The target was an HTH hxlR-type domain-containing protein from a Euryarchaeota archaeon, possibly a single domain of it. The site spanned two helical stretches and the C-terminal tail, and the binder was a nanobody, numbered here sequentially along its chain. All structures and outcomes below were computed with a structural model and, however plausible, were not verified by measurement.

Target sequence: MDNLSTEVCDPRYGEVDNILEQLTKSKALHILMILDRSNRPVRFSELKDILDAPSTTVSRRLKELEDCDLIQREKDDEGRLTLYGPTEDTESLSPIMELLFDWVSVRFERNGE

Starting nanobody: QVQLVESGGGLVQAGGSLRLSCAASGSIDDLVLMGWYRQAPGKQRELVAVISKRGFTAYADSVEGRSTISSDNAKNTVYLQLSSLKPEDTAVYYCNAKVLDVLRGFGTERYWGQGTQVTVSS

At the start, the nanobody's CDR3 lay against target His30, Met33, Ile34, Arg37 and Phe101. CDR2 covered the target helix from Glu98 to Val106, while side chains from the framework and all three CDRs surrounded target Glu109 in the tail. Each design was built on, and compared with, the best so far, called the template.

## Design 1

Together, p.Ser52Lys and p.Phe56Val in CDR2 were predicted to diminish binding sharply. In the template, Ser52 hydrogen-bonded to target Asp102, and Phe56 rested on target Leu99, Asp102, Trp103 and Val106. The new design could not be placed reliably. Lysine may have been too long for the serine's niche despite its complementary charge, or valine too small for the patch.

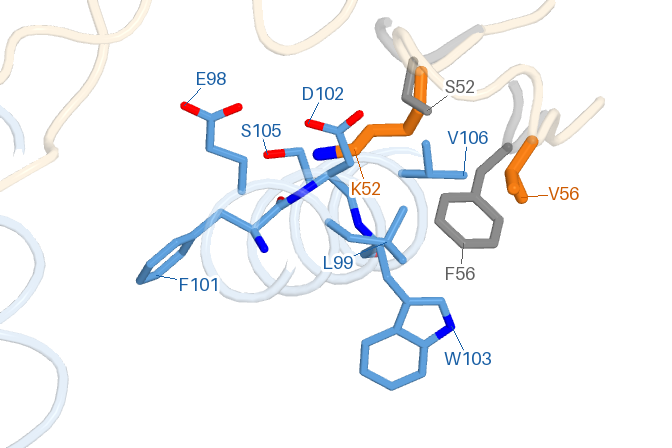
The p.Ser52Lys and p.Phe56Val variant laid onto the earlier pose near target Asp102, Trp103 and Val106, with old side chains gray, new ones orange and target residues blue. Each close-up shows one of several predicted models, with close polar atoms joined by dashes; the discussion ignores those that don't recur across predictions.

## Design 2

A large predicted loss followed p.Val32Ile and p.Leu33Lys in CDR1 with p.Arg54Tyr in CDR2. Binder Val32 had made little contact, but Leu33 had packed against target Ser105, Val106 and Glu109, and Arg54 had formed salt bridges with target Glu98 and Asp102. No dependable pose emerged. Tyrosine cannot form those bridges, a plausible cause, although burying lysine could also have been costly.

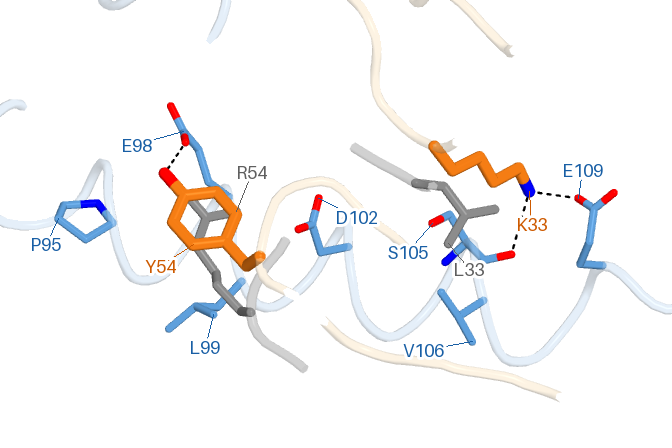
Close-up of p.Arg54Tyr and p.Leu33Lys with target Glu98, Asp102, Val106 and Glu109.

## Design 3

Combining p.Val32His, p.Thr57Tyr and p.Gly105Trp left predicted binding about level. Binder His32 hydrogen-bonded to target Asp102 and Ser105 and leaned on Phe101, while the tryptophan in CDR3 reached target His30, Met33 and Phe101. Position 57 stayed peripheral. However, binder Phe106 lost target His30 and Ile34, and Leu33 lost target Val106, so new contacts seemed only to displace old ones.

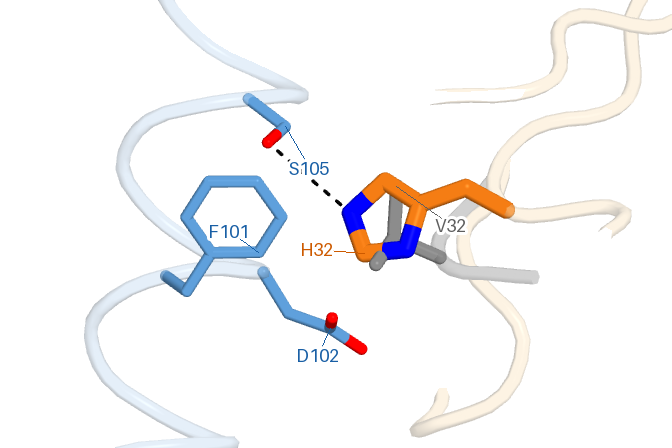
Close-up of p.Val32His with target Phe101, Asp102 and Ser105.

## Design 4

With p.Phe56Tyr and p.Ala58Ser, the nanobody was a poorer predicted binder. Its Phe56 had covered the largely hydrophobic patch around target Trp103, and Ala58 had touched target Arg110. Each replacement added a hydroxyl, which is costly to bury without a partner, but the pose was too uncertain to test that explanation.

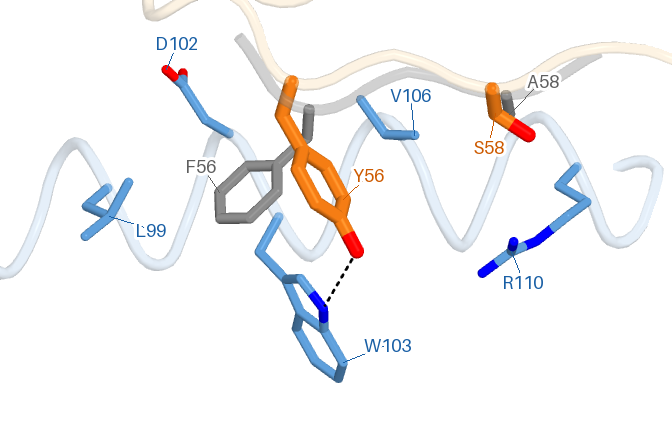
Close-up of p.Phe56Tyr and p.Ala58Ser with target Trp103, Val106 and Arg110.

## Design 5

The pair p.Phe56Tyr and p.Val102His was expected to reduce affinity greatly. Binder Val102 in CDR3 had packed against target Met33 and Arg37, so both arms of the interface received a more polar side chain at once. Without a trustworthy pose, their effects could not be separated.

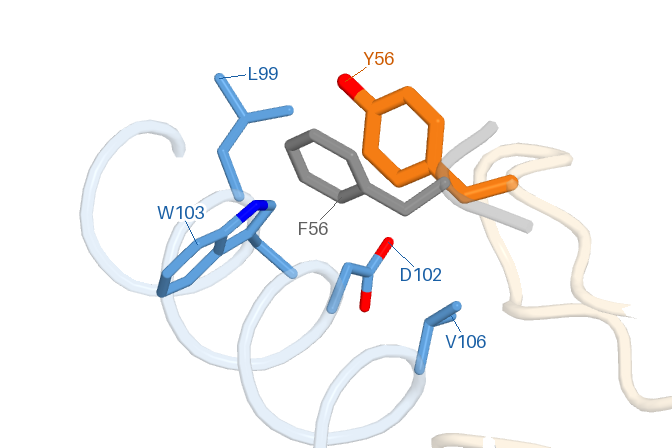
Close-up of p.Phe56Tyr with target Leu99, Asp102, Trp103 and Val106.

## Design 6

The design carrying p.Phe56Asn and p.Gly105Phe was inferior by the score. Small, polar Asn56 only grazed target Asp102 and Val106, abandoning the phenylalanine's packing. In CDR3, Phe105 met target His30, but binder Phe106 lost that residue and Leu103 shifted from target Ile34 to Ile50. The rearranged loop apparently did not compensate for the uncovered patch.

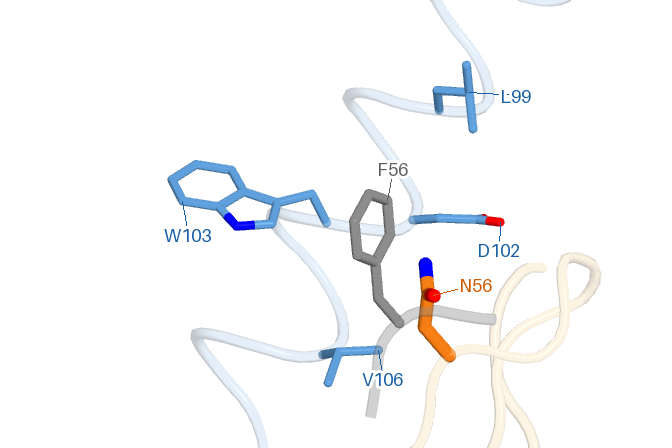
Close-up of p.Phe56Asn with target Leu99, Asp102, Trp103 and Val106.

## Design 7

Introducing p.Phe56Tyr with p.Leu100Phe gave a predicted loss. Binder Tyr56 kept target Leu99, Asp102 and Trp103 but no longer packed on Val106. In CDR3, Phe100 met target Phe101 just as leucine had, gaining no partner for its bulk. Tyrosine at 56 had now featured in three losses, suggesting a poor fit, though it was never tested alone.

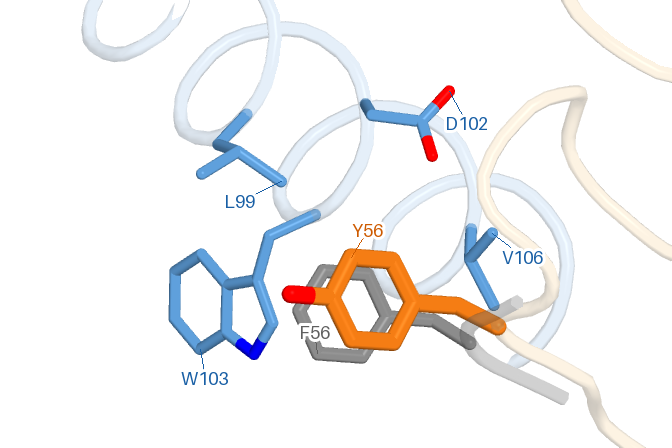
Close-up of p.Phe56Tyr with target Leu99, Asp102, Trp103 and Val106.

## Design 8

Expected affinity hardly moved with p.Val32Tyr, p.Ser52Ala and p.Gly105Ile. Binder Tyr32 settled against target Phe101 and Ser105, and Ile105 against target His30, Met33, Ile34 and Phe101. In exchange, Ala52 could not hydrogen-bond to target Asp102, and binder Leu103 and Leu33 lost target Ile34 and Val106, respectively. The gains and losses may have cancelled.

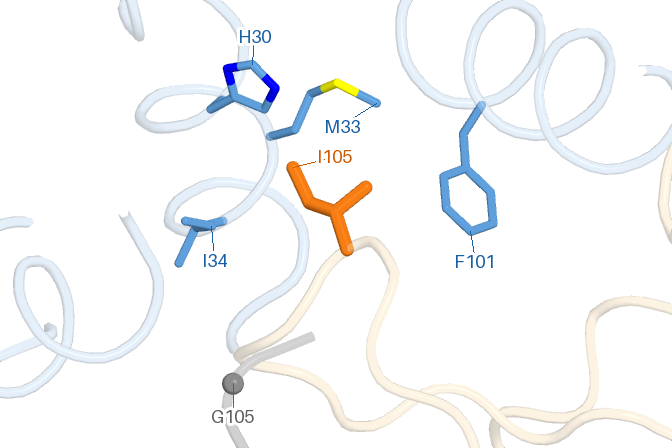
Close-up of p.Gly105Ile with target His30, Met33, Ile34 and Phe101, the old binder laid onto the new pose.

## Design 9

The replacements p.Lys53Arg and p.Val102Trp brought no clear change in the score. Binder position 53 still only brushed target Asp102. Trp102 retained the valine's partners and added target Ile34 and a backbone hydrogen bond to target His30. Yet binder Leu103 and Phe106 both let go of Ile34, so extra bulk in CDR3 again appeared to redistribute packing. The starting nanobody remained the template.

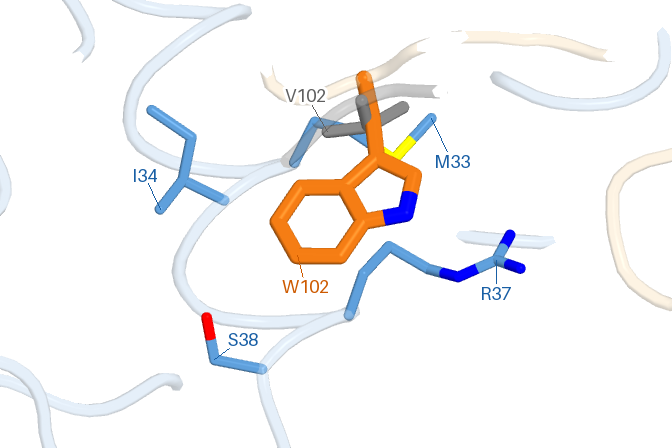
Close-up of p.Val102Trp with target Met33, Ile34, Arg37 and Ser38.

## Design 10

Pairing p.Val32His with p.Ala58Lys was predicted to boost binding. Where valine had barely reached, binder His32 packed on target Phe101, Asp102 and Ser105 and hydrogen-bonded to the serine. Lys58 exchanged alanine's contact with target Arg110 for a hydrogen bond to the backbone of target Glu109, and framework Tyr37 and Leu47 gained contacts further along the tail. Since His32 had also appeared in a neutral design, the long lysine was an attractive but unproven explanation. Both replacements entered the template.

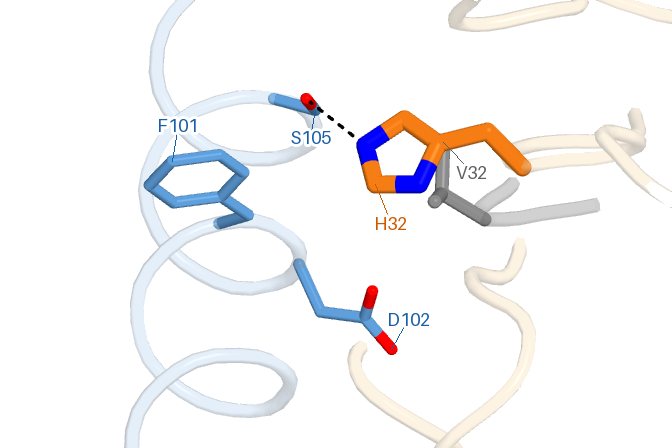
Close-up of p.Val32His with target Phe101, Asp102 and Ser105.

## Design 11

In CDR3, p.Leu100Ile and p.Leu103Glu were together expected to reduce affinity. Binder Ile100 packed on target Phe101, which leucine only skimmed in this template. Glu103, however, gave up the leucine's hold on target Ile34 and lay loosely near target Arg40 and Ile50, without a salt bridge. Trading hydrophobic packing for an unpaired charge was the likelier cause.

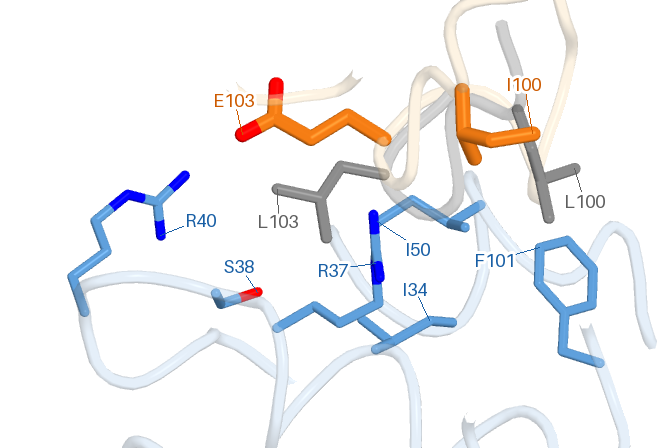
Close-up of p.Leu103Glu and p.Leu100Ile with target Ile34, Arg40, Ile50 and Phe101.

## Design 12

A poorer predicted binder resulted from p.Leu103Ala and p.Arg110Lys. Binder Ala103 no longer reached target Ile34. Binder Arg110 had formed a salt bridge with target Glu109 and packed on Gly112 and Glu113; lysine kept only Glu113, hydrogen-bonding to its backbone. Either loss could have mattered, and preserving the charge had not preserved the bridge.

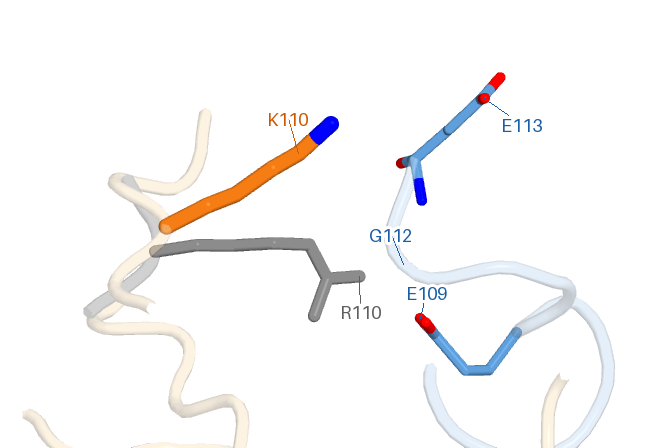
Close-up of the binder's p.Arg110Lys with target Glu109, Gly112 and Glu113.

## Design 13

With p.Phe56Tyr and p.Leu103Asp, the design was far inferior by the score. The original side chains had covered the Trp103 patch and Ile34 of the target, and the new complex had no reliable pose. The result was consistent with both surfaces preferring nonpolar partners.

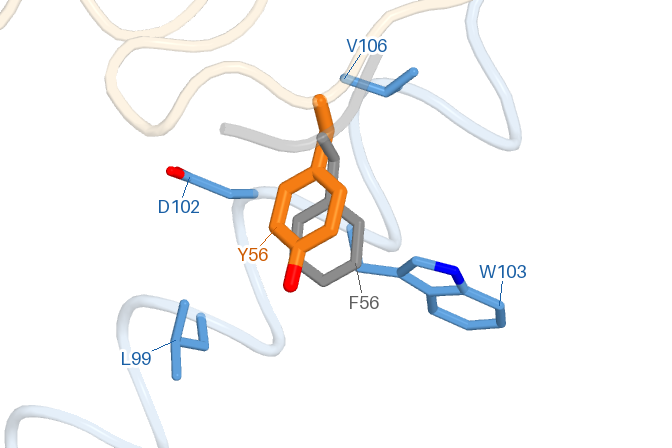
Close-up of p.Phe56Tyr with target Leu99, Asp102, Trp103 and Val106.

## Design 14

The combination of p.Leu33Tyr, p.Phe56Leu and p.Leu103Ile was predicted to diminish binding severely. The template's residues had packed on target Glu109, the Trp103 patch and Ile34, respectively. The model found no convincing pose, leaving the cause open. Positions 56 and 103 stayed hydrophobic, so shape may have mattered, as might crowding by Tyr33.

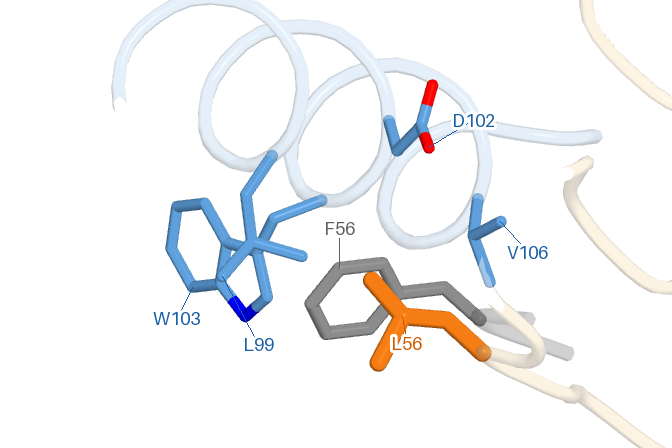
Close-up of p.Phe56Leu with target Leu99, Asp102, Trp103 and Val106.

## Design 15

A predicted gain came from p.Asp30Asn in CDR1 with p.Phe56Ile. Binder Asn30, like aspartate, was barely in contact with target Arg37. Ile56 held target Asp102, Trp103 and Val106 but released Leu99. Elsewhere, binder Tyr37 gained packing on target Glu109, and Val102 lost target Ile34. These contacts did not clearly explain the gain, but position 56 evidently did not need a ring. This design became the template.

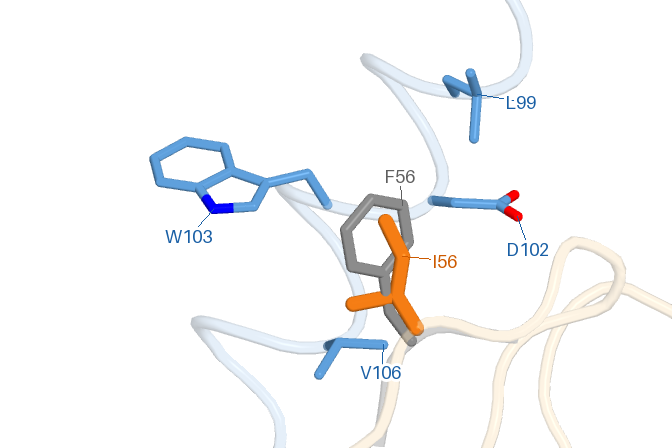
Close-up of p.Phe56Ile with target Leu99, Asp102, Trp103 and Val106.

## Design 16

Together, p.His32Ala, p.Leu33Val and p.Leu100Ile were expected to enhance affinity. Binder Ala32 surrendered the histidine's packing and its hydrogen bond to target Ser105. Val33 packed on target Ser105 and Val106 in place of Glu109, and Ile100 traded a backbone hydrogen bond to target Arg37 for packing on Phe101. Framework Tyr37 lost packing on the tail, but binder Leu47 and Lys58 closed on target Glu109, and Arg45 made a backbone-to-backbone hydrogen bond with target Gly112. Smaller CDR1 side chains may have allowed a closer fit. All three replacements were kept.

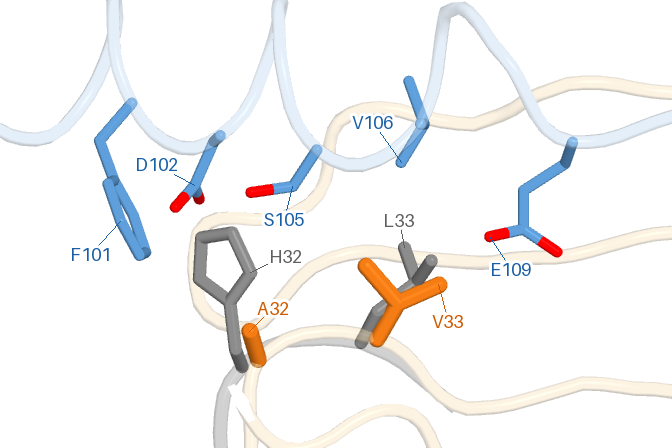
Close-up of p.His32Ala and p.Leu33Val with target Phe101, Ser105, Val106 and Glu109.

## The best design

Design 16 was the best overall, a far better predicted binder than the start, with a confidently modelled interface. Relative to the start, it carried p.Asp30Asn, p.Val32Ala, p.Leu33Val, p.Phe56Ile, p.Ala58Lys and p.Leu100Ile.

Its sequence: QVQLVESGGGLVQAGGSLRLSCAASGSIDNLAVMGWYRQAPGKQRELVAVISKRGITKYADSVEGRSTISSDNAKNTVYLQLSSLKPEDTAVYYCNAKVIDVLRGFGTERYWGQGTQVTVSS

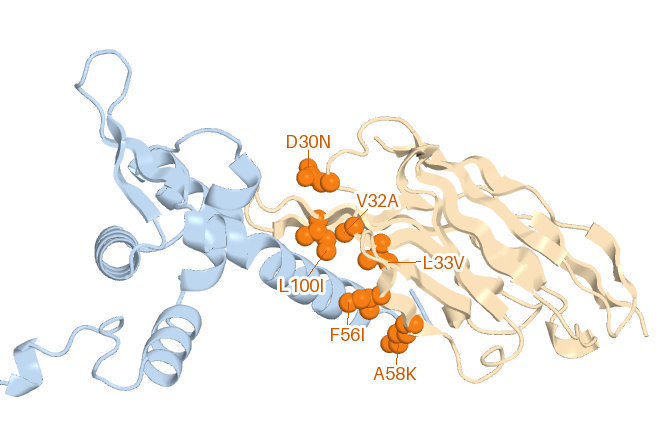
The whole final complex, with the target pale blue, the binder pale orange and side chains that differ from the start as orange spheres.

## What the target wanted

The predictions favored hydrophobic packing edged by polar anchors, though no replacement was tested alone. On the target's C-terminal helix, they favored compact, branched binder residues: Val33 against Ser105 and Val106, Ile56 against Trp103 and Val106, and Ile100 against Phe101. Nonpolar Val102, Leu103 and Phe106 in CDR3 covered the target's His30, Met33 and Ile34 face.

The acidic residues called for positive charges and hydrogen-bond donors. Binder Arg54 bridged target Glu98 and Asp102, with Ser52 also bonding to Asp102. Binder Lys98, Arg110 and Tyr37 held target Glu109, while Lys58 and the framework secured the tail's backbone.

The predictions disfavored designs with tyrosine or asparagine at binder position 56, an acid or alanine at 103, lysine or tyrosine at 33, or either arginine replaced. Hydrophobicity alone was no guarantee, since valine and leucine at 56 appeared in large predicted losses. Extra bulk at binder positions 102 and 105 tended to displace existing contacts without a predicted gain.